Q: What is the target, and where does the binder sit?

A: It is an HPt domain-containing protein from the Terrabacteria group of bacteria, possibly just one domain of the full protein. The site is a helical surface mixing charged, aliphatic and aromatic side chains, and the binder is a 66-residue minibinder. All structures and binding outcomes here are computational estimates, and none has been measured.

Q: The target sequence is: MDRSYLEGNGVDVNAGLELLGDMDMYNETMGDFLEEINEKLPKLVEYKNNNDMPNYAIIVHSIKSDSKYLGFTKLAELAYNHEMKSKANDTSYVNANYDELQKEIDRIIKIIKEYLG

The starting binder is: LTDEERAEQKREVTARAKRTYAEKRRAEGEDPDRYDESHIEFLVKIMLMLVERAGMSQEDAVRAVL

Modelled complex:
Amino acid sequence: MDRSYLEGNGVDVNAGLELLGDMDMYNETMGDFLEEINEKLPKLVEYKNNNDMPNYAIIVHSIKSDSKYLGFTKLAELAYNHEMKSKANDTSYVNANYDELQKEIDRIIKIIKEYLG
Amino acid sequence: LTDEERAEQKREVTARAKRTYAEKRRAEGEDPDRYDESHIEFLVKIMLMLVERAGMSQEDAVRAVL
């Protein structure tokens, strides 16, 4: 797949290239993100289910930060909102909005897998 | 680079990244010892690509990412 596939799915590739400099580094970072998000997801679900807001906040902070390097703008926005609410110990927000966050994570994972082939 | 040299570079960049990240977290009023290890690993991979493929010094690569 080429970068127009990413851009057609709402990925801001140019934002990622501001740091990474070229598409080869961007593509490798894309694969690294996929590997790391798979490690984060079980932790995120566990912390959400246990209402462990301090640890939940740590994971969504990481998702927000990592997403910005690749231009996953929507995921970064959702993760930021979850970070702020979890730091405020707002378990009602997190539980009510978790499915939307999970859906966006799943969408990004699918995009990465299709893009990298 | 040899496998040993690459491993040493990774250790050096990781140590720099953890120090700089902790300083940044402390300056933001956060607990510098509470972080997601997979996040640090992700950032270090970017830093290493910048050092190895873009020719940055370790210090500059850490600064550019963090």

What does p.Glu41Thr do? Glu41, in the binder's second helix, lies near target Glu36 and Glu39.

A: Predicted binding is improved. Thr41 packs against target Glu36, as binder Ser38 now does too. A neutral side chain probably relieves repulsion from the acidic patch. This variant becomes the parent sequence.

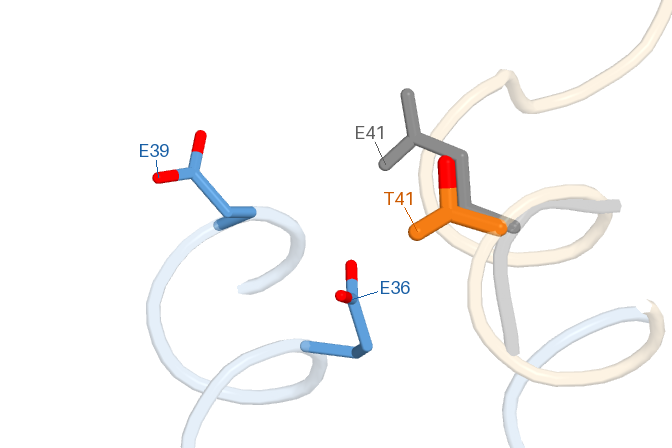
Close-up of p.Glu41Thr near target Glu36 and Glu39, with the old side chain gray, the new one orange and target residues blue. Each close-up shows one of several predicted models, with close polar atoms joined by dashes; the text counts only contacts that most of the models share.

Q: And p.Glu30Tyr? Glu30, in a binder loop, forms a salt bridge with target Lys87.

A: Predicted affinity falls. Tyr30 rests against target Ala57, Ile58 and Lys87 and hydrogen-bonds to Glu83, but these contacts apparently do not make up for the lost charge pair. The edit is dropped.

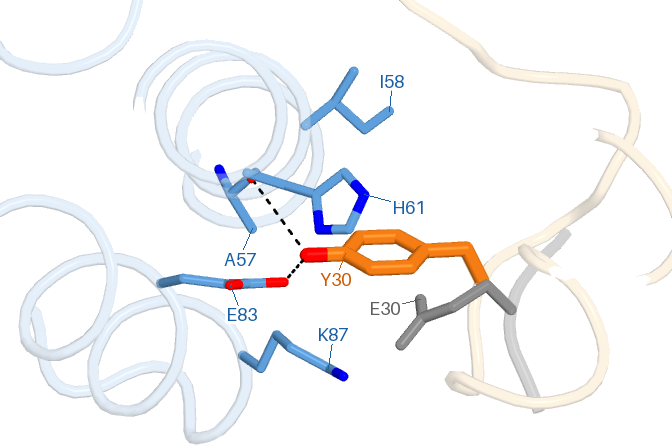
p.Glu30Tyr with target Ala57, Ile58, His61, Glu83 and Lys87.

Q: What about p.Arg25Tyr, in the first helix? Arg25 packs against target His61 and hydrogen-bonds to it.

A: Predicted affinity decreases sharply, so the parent sequence stays. Tyr25 keeps both interactions, but binder Asp36 loses its salt bridge to target Lys40 and its contacts with Ser62. The ring may disturb how the neighboring loop sits.

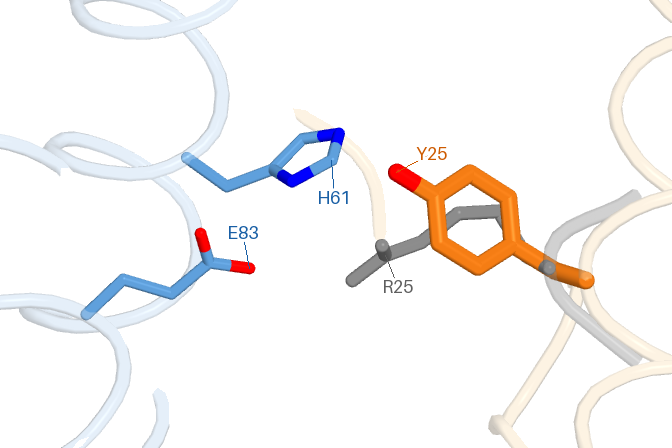
p.Arg25Tyr beside target His61 and Glu83.

Q: In the same helix, Glu28 has no steady contact with the target. How does p.Glu28Asp fare?

A: Predicted binding is reduced, and the edit is left behind. Asp28 makes no lasting contact either, while binder Arg25 loses its hold on target His61. Aspartate suits helices less well than glutamate, so the effect may come through the binder's own structure.

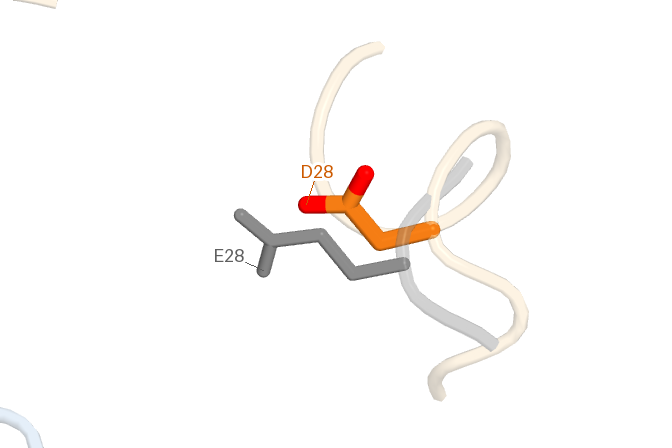
p.Glu28Asp, with no target residue near enough to draw.

Q: What happens with p.Met49Ser+p.Ala64Thr+p.Leu66Arg? Met49, in the second helix, packs against target Met25, Glu28 and Thr29. At the binder's C-terminal end, Ala64 grazes target Leu19 and Leu66 grazes Tyr69.

A: Predicted affinity falls steeply, and the variant is discarded. No reliable bound arrangement emerges. Losing methionine's long nonpolar side chain is a plausible cause, but the three edits cannot be separated.

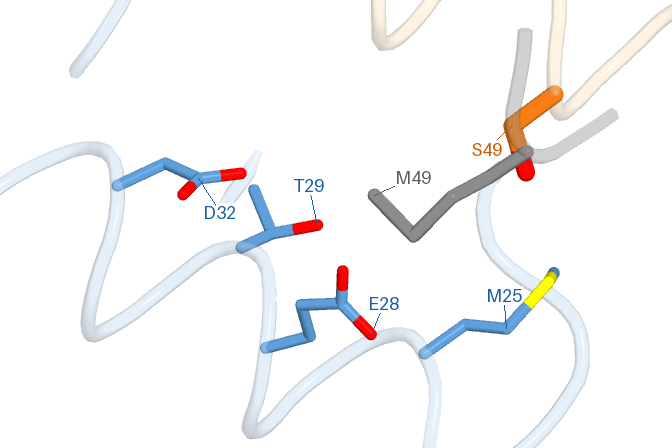
p.Met49Ser, laid onto the earlier design's pose, with target Met25, Glu28, Thr29 and Asp32.

Q: How about p.Arg34Phe+p.Ser38Gly+p.His39Gln? Loop residue Arg34 hydrogen-bonds to target Asn55 and touches Ile58. In the second helix, Ser38 touches target Glu36 and hydrogen-bonds to Lys40, while His39 touches Ser62 and hydrogen-bonds to Asp66.

A: Predicted affinity rises, making this the new parent sequence. Phe34 nestles against target Ala57, Ile58, His61 and Lys87. Gly38 makes little contact, and Gln39 keeps only the packing on Ser62. Binder Tyr21 replaces Arg25 as the hydrogen-bond partner of target His61, and binder Glu30 loses its salt bridge. Covering a partly nonpolar patch with a ring may outweigh the lost polar bonds, though this variant cannot credit any one edit.

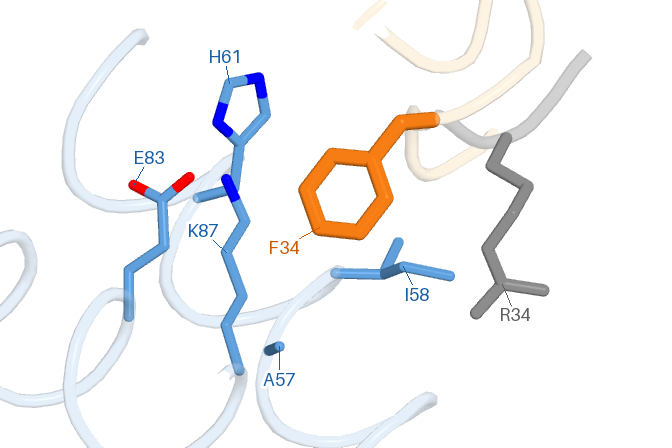
p.Arg34Phe, with the old binder laid onto the new pose, among target Ala57, Ile58, His61, Glu83 and Lys87.

Q: Binder Glu30 now has no steady partner on the target. What does p.Glu30Tyr do in this setting?

A: Predicted binding is greatly reduced, and the edit is not kept. The complex cannot be modelled with confidence. Tyr30 might compete with Phe34 for the patch it reached earlier, but there are no contacts to confirm that.

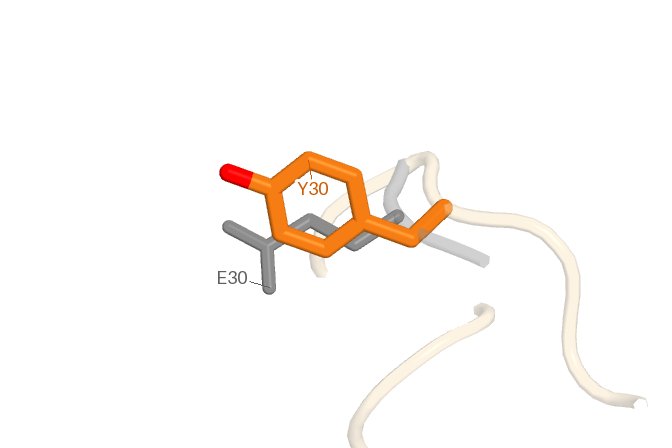
p.Glu30Tyr, laid onto the earlier design's pose, with no target residue close enough to draw.

Q: And p.Ala54His? Ala54, in the second helix, makes no regular contact with the target.

A: Predicted binding is essentially unchanged. His54 hydrogen-bonds to target Asp22, while binder Met49 slips off target Thr29. A bond at the exposed rim probably adds little, since water offers similar partners. The parent sequence keeps alanine.

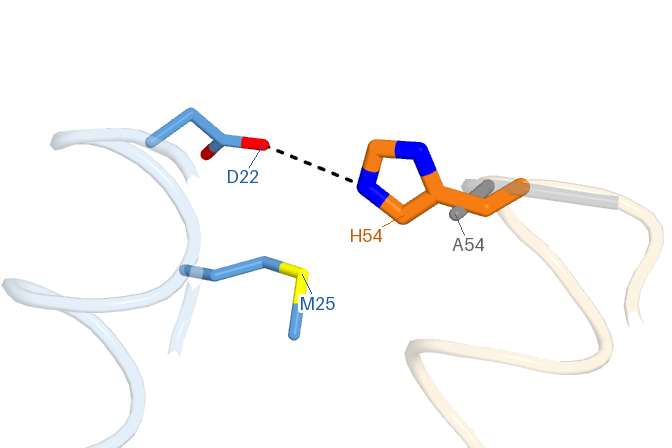
p.Ala54His near target Asp22 and Met25.

Q: What of p.Ala15Glu+p.Arg25Tyr+p.Leu43Ala? Ala15, in the first helix, has no steady target contact. Arg25 now lies near the like-charged target Lys87, and Leu43, in the second helix, leans on target Tyr69.

A: There is a large decrease in predicted affinity, and none of the edits is retained. Glu15 finds no partner, Tyr25 packs against and hydrogen-bonds to target His61, and Ala43 scarcely reaches Tyr69. Binder Tyr21 loses its bond to His61, and binder Thr41 and Met49 lose some packing. The cost may be spread over several edits.

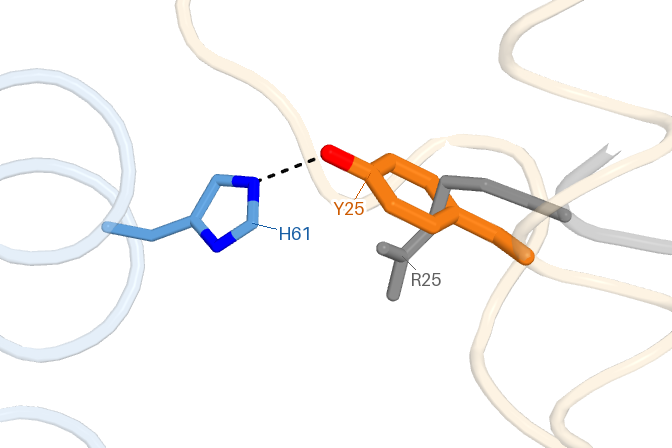
p.Arg25Tyr next to target His61.

Q: What does p.Glu28Asp+p.Glu30Tyr+p.Phe34Lys give? Neither binder glutamate has a steady target contact, while Phe34 covers target Ala57, Ile58, His61 and Lys87.

A: Predicted affinity decreases, so the parent sequence stands. Lys34 only brushes Ile58. Tyr30 takes over the vacated patch and hydrogen-bonds to target Glu83 and the backbone of Ala57, and Asp28 makes a backbone hydrogen bond with Lys87. Binder Tyr21 and Thr41 lose their contacts. A ring supplied from position 30 seems an incomplete substitute.

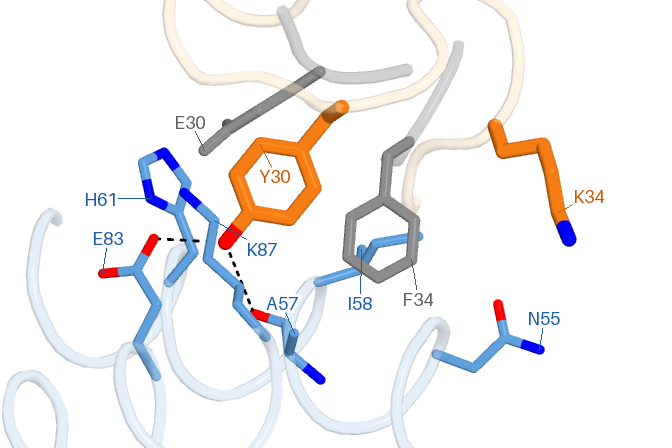
p.Glu30Tyr and p.Phe34Lys, with the old binder laid onto the new pose, near target Asn55, Ala57, Ile58, His61, Glu83 and Lys87.

Q: And p.Glu30Tyr+p.Phe34Lys+p.Val44Ala? The same loop residues change, along with Val44 in the second helix, which has no steady target contact.

A: Predicted binding is much reduced, and the variant is set aside. Tyr30 reaches only target Lys87, Lys34 hardly meets Ile58, and Ala44 stays clear. Binder Asp36 regains target Lys40 and Ser62, but binder Tyr21 loses His61 and Phe42 loses Tyr69. Thinner aromatic packing at both patches is a likely reason.

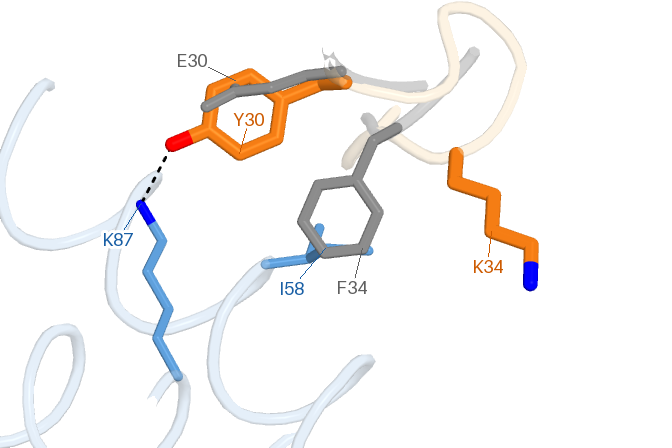
p.Phe34Lys and p.Glu30Tyr, with the old binder laid onto the new pose, beside target Ile58 and Lys87.

Q: How does p.Phe34Lys+p.Ile40Leu+p.Ala54His compare? Phe34 sits on the patch around target Ile58, while Ile40 and Ala54, in the second helix, lack steady target contacts.

A: Predicted affinity falls a long way, and the parent sequence is kept. Lys34 again just skims Ile58, Leu40 has no lasting contact, and His54 hydrogen-bonds to target Asp22 and touches Met25. Binder Glu30 and Asp36 recover their original salt bridges, while Tyr21 loses its bond. Since p.Ala54His alone is neutral, suspicion rests on the other edits or the combination.

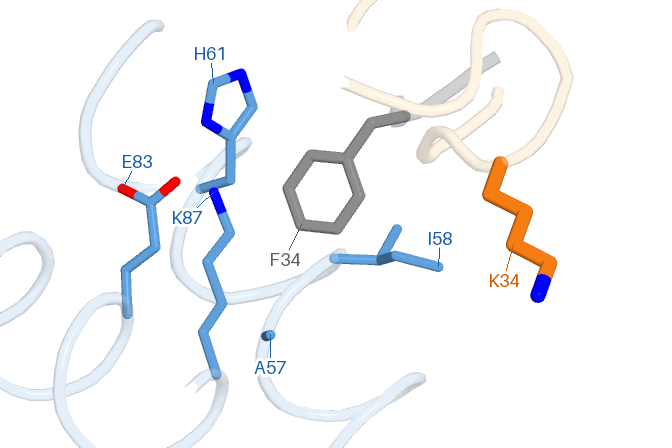
p.Phe34Lys with target Ala57, Ile58, His61, Glu83 and Lys87.

Q: What about p.Gln39Glu+p.Met49Phe+p.Arg53Lys, all in the second helix? Gln39 touches target Ser62, and Met49 touches Met25, Glu28 and Thr29. Arg53 packs on target Met25 and forms a salt bridge with Glu28.

A: Predicted binding is strongly reduced, so these edits go no further. Glu39 adds a hydrogen bond to target Ser65, but Phe49 misses Thr29 and Lys53 holds no steady contact. Binder Phe34 also shifts from target Ala57 toward Pro54 and Asn55. Lysine's shorter reach and an acid near target Asp66 could both contribute, though neither is isolated.

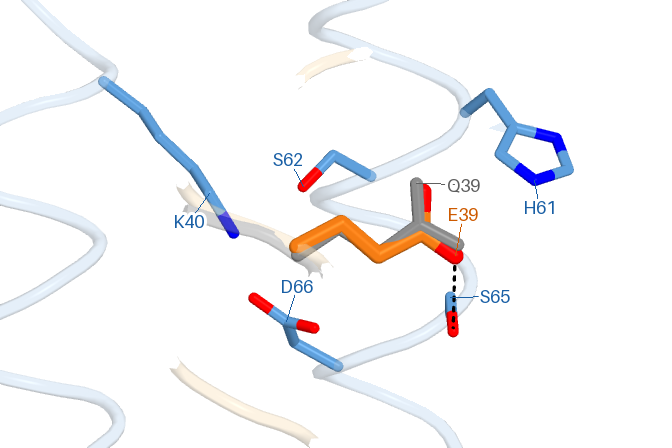
p.Gln39Glu among target Lys40, His61, Ser62, Ser65 and Asp66.

Q: What does p.Leu43Ala do alone? Leu43 rests against target Tyr69.

A: Predicted affinity holds about level, and leucine stays. Ala43 makes only glancing contact with Tyr69. Binder Lys45 gains a salt bridge to target Glu36 as Thr41 leaves it. Binder Phe42, Ile46 and Val65 also cover Tyr69, which may make the leucine dispensable.

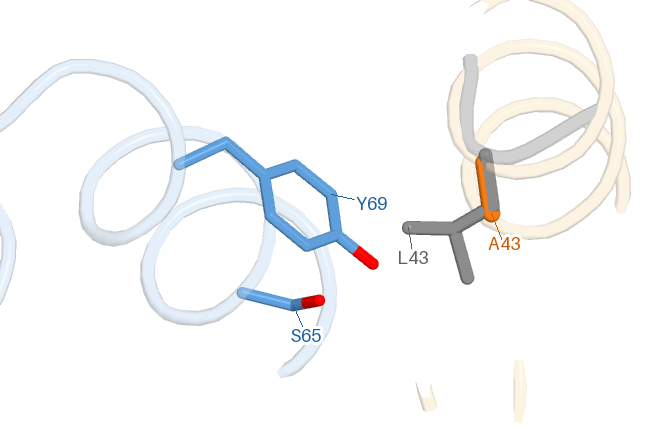
p.Leu43Ala near target Ser65 and Tyr69.

Q: And p.Arg25Tyr alone on this parent sequence, where Arg25 sits near the positive charge of target Lys87?

A: Predicted affinity decreases, and arginine remains. Tyr25 packs against target His61, binder Glu30 pairs with Lys87, and binder Gln39 hydrogen-bonds to Ser65. These contacts look favorable and do not explain the result. Arginine may help support the binder's own loop.

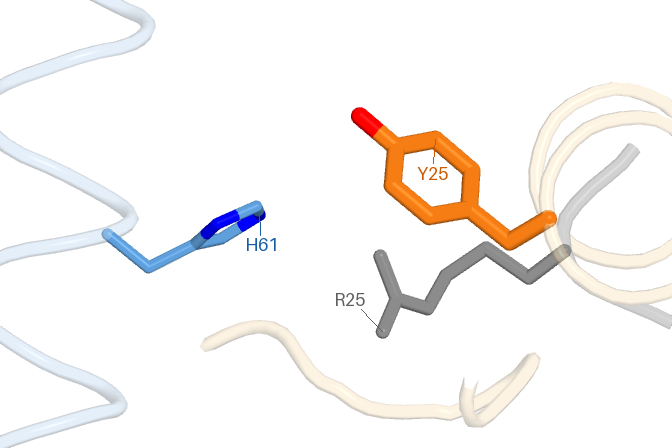
p.Arg25Tyr against target His61.

Q: What happens with p.Phe42Leu? Phe42, in the second helix, contacts target Thr29, Asp32, Phe33, Glu36, Asp66 and Tyr69.

A: Predicted affinity falls sharply, and the edit is rejected. Leu42 touches only Asp32 and Asp66, losing the aromatic neighbors Phe33 and Tyr69. Being hydrophobic is apparently not enough, as the pocket seems to need a broad, flat ring.

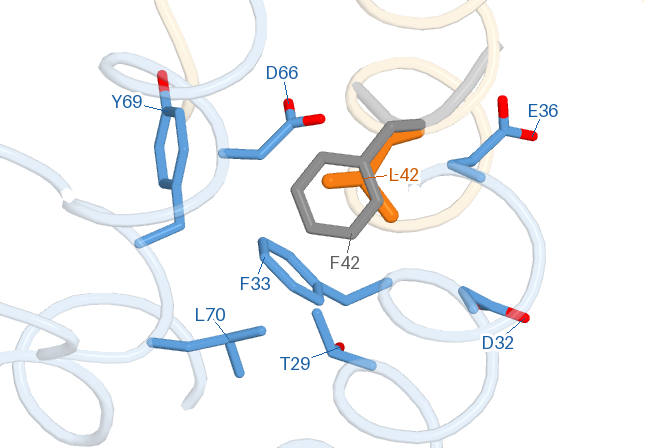
p.Phe42Leu among target Thr29, Asp32, Phe33, Glu36, Asp66, Tyr69 and Leu70.

Q: How does p.Phe34Lys fare by itself, replacing the ring on target Ala57, Ile58, His61 and Lys87?

A: Predicted binding is reduced, so phenylalanine stays. Lys34 barely reaches Ile58, and binder Tyr21 loses His61. Binder Glu30 pairs with target Lys87 again, and binder Asp36 switches from target Lys43 to Lys40. With the edit isolated, the ring's packing does appear to matter, and a flexible cation seems ill suited to a partly nonpolar patch bordered by Lys87.

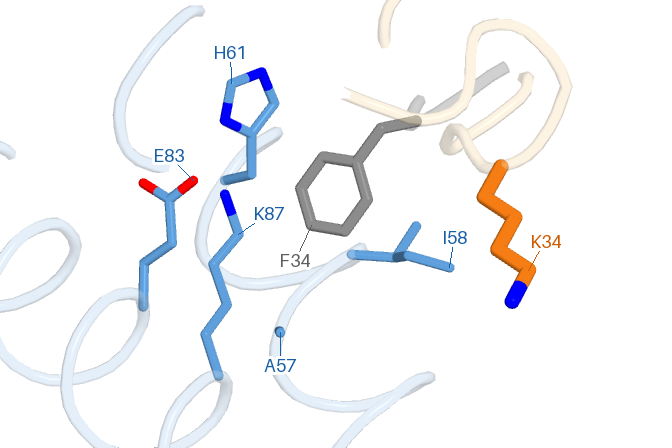
p.Phe34Lys beside target Ala57, Ile58, His61, Glu83 and Lys87.

Q: And p.Phe42Arg? Phe42 sits between target Phe33 and Tyr69, also touching Thr29 and the acidic Asp32, Glu36 and Asp66.

A: Predicted binding is severely reduced, and the parent sequence is retained. No trustworthy bound structure is found. Despite the nearby acids, burying a charge here is probably costly, and arginine, like leucine, presumably cannot reproduce the ring's fit.

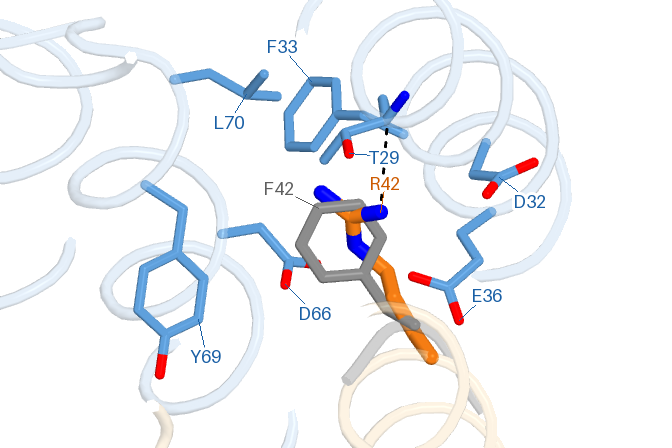
p.Phe42Arg with target Thr29, Asp32, Phe33, Glu36, Asp66, Tyr69 and Leu70.

Q: Which design comes out best overall?

A: The one carrying p.Arg34Phe+p.Ser38Gly+p.His39Gln+p.Glu41Thr. Its predicted binding is greatly improved over the start, and its interface is modelled with confidence.

Its sequence is: LTDEERAEQKREVTARAKRTYAEKRRAEGEDPDFYDEGQITFLVKIMLMLVERAGMSQEDAVRAVL

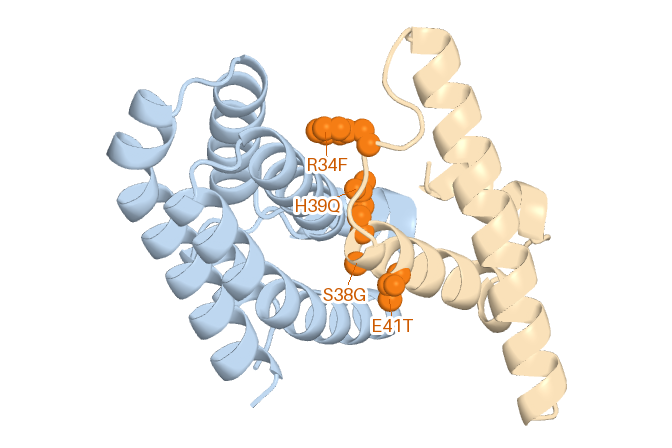
The whole final complex, with the target pale blue, the binder pale orange and side chains that differ from the start as orange spheres.

Q: What does this target want from a binder?

A: The predictions favor two aromatic anchors: binder Phe42 against target Phe33 and Tyr69, and binder Phe34 on the patch around target Ile58 and His61. They also favor a neutral residue such as threonine at binder position 41, facing the target's acids.

Binder Ile46, Met49 and Val65 supply further nonpolar packing, binder Asp36, Lys45 and Arg53 meet opposite charges, and Tyr21 hydrogen-bonds to target His61, though none of these is tested alone. Binder positions 43 and 54 tolerate the substitutions tried singly.

The predictions argue against leucine or arginine at binder position 42, lysine at 34, tyrosine at 25 or 30, and aspartate at 28. Extra polar contacts at the rim do not appear to make up for losing a well-seated ring.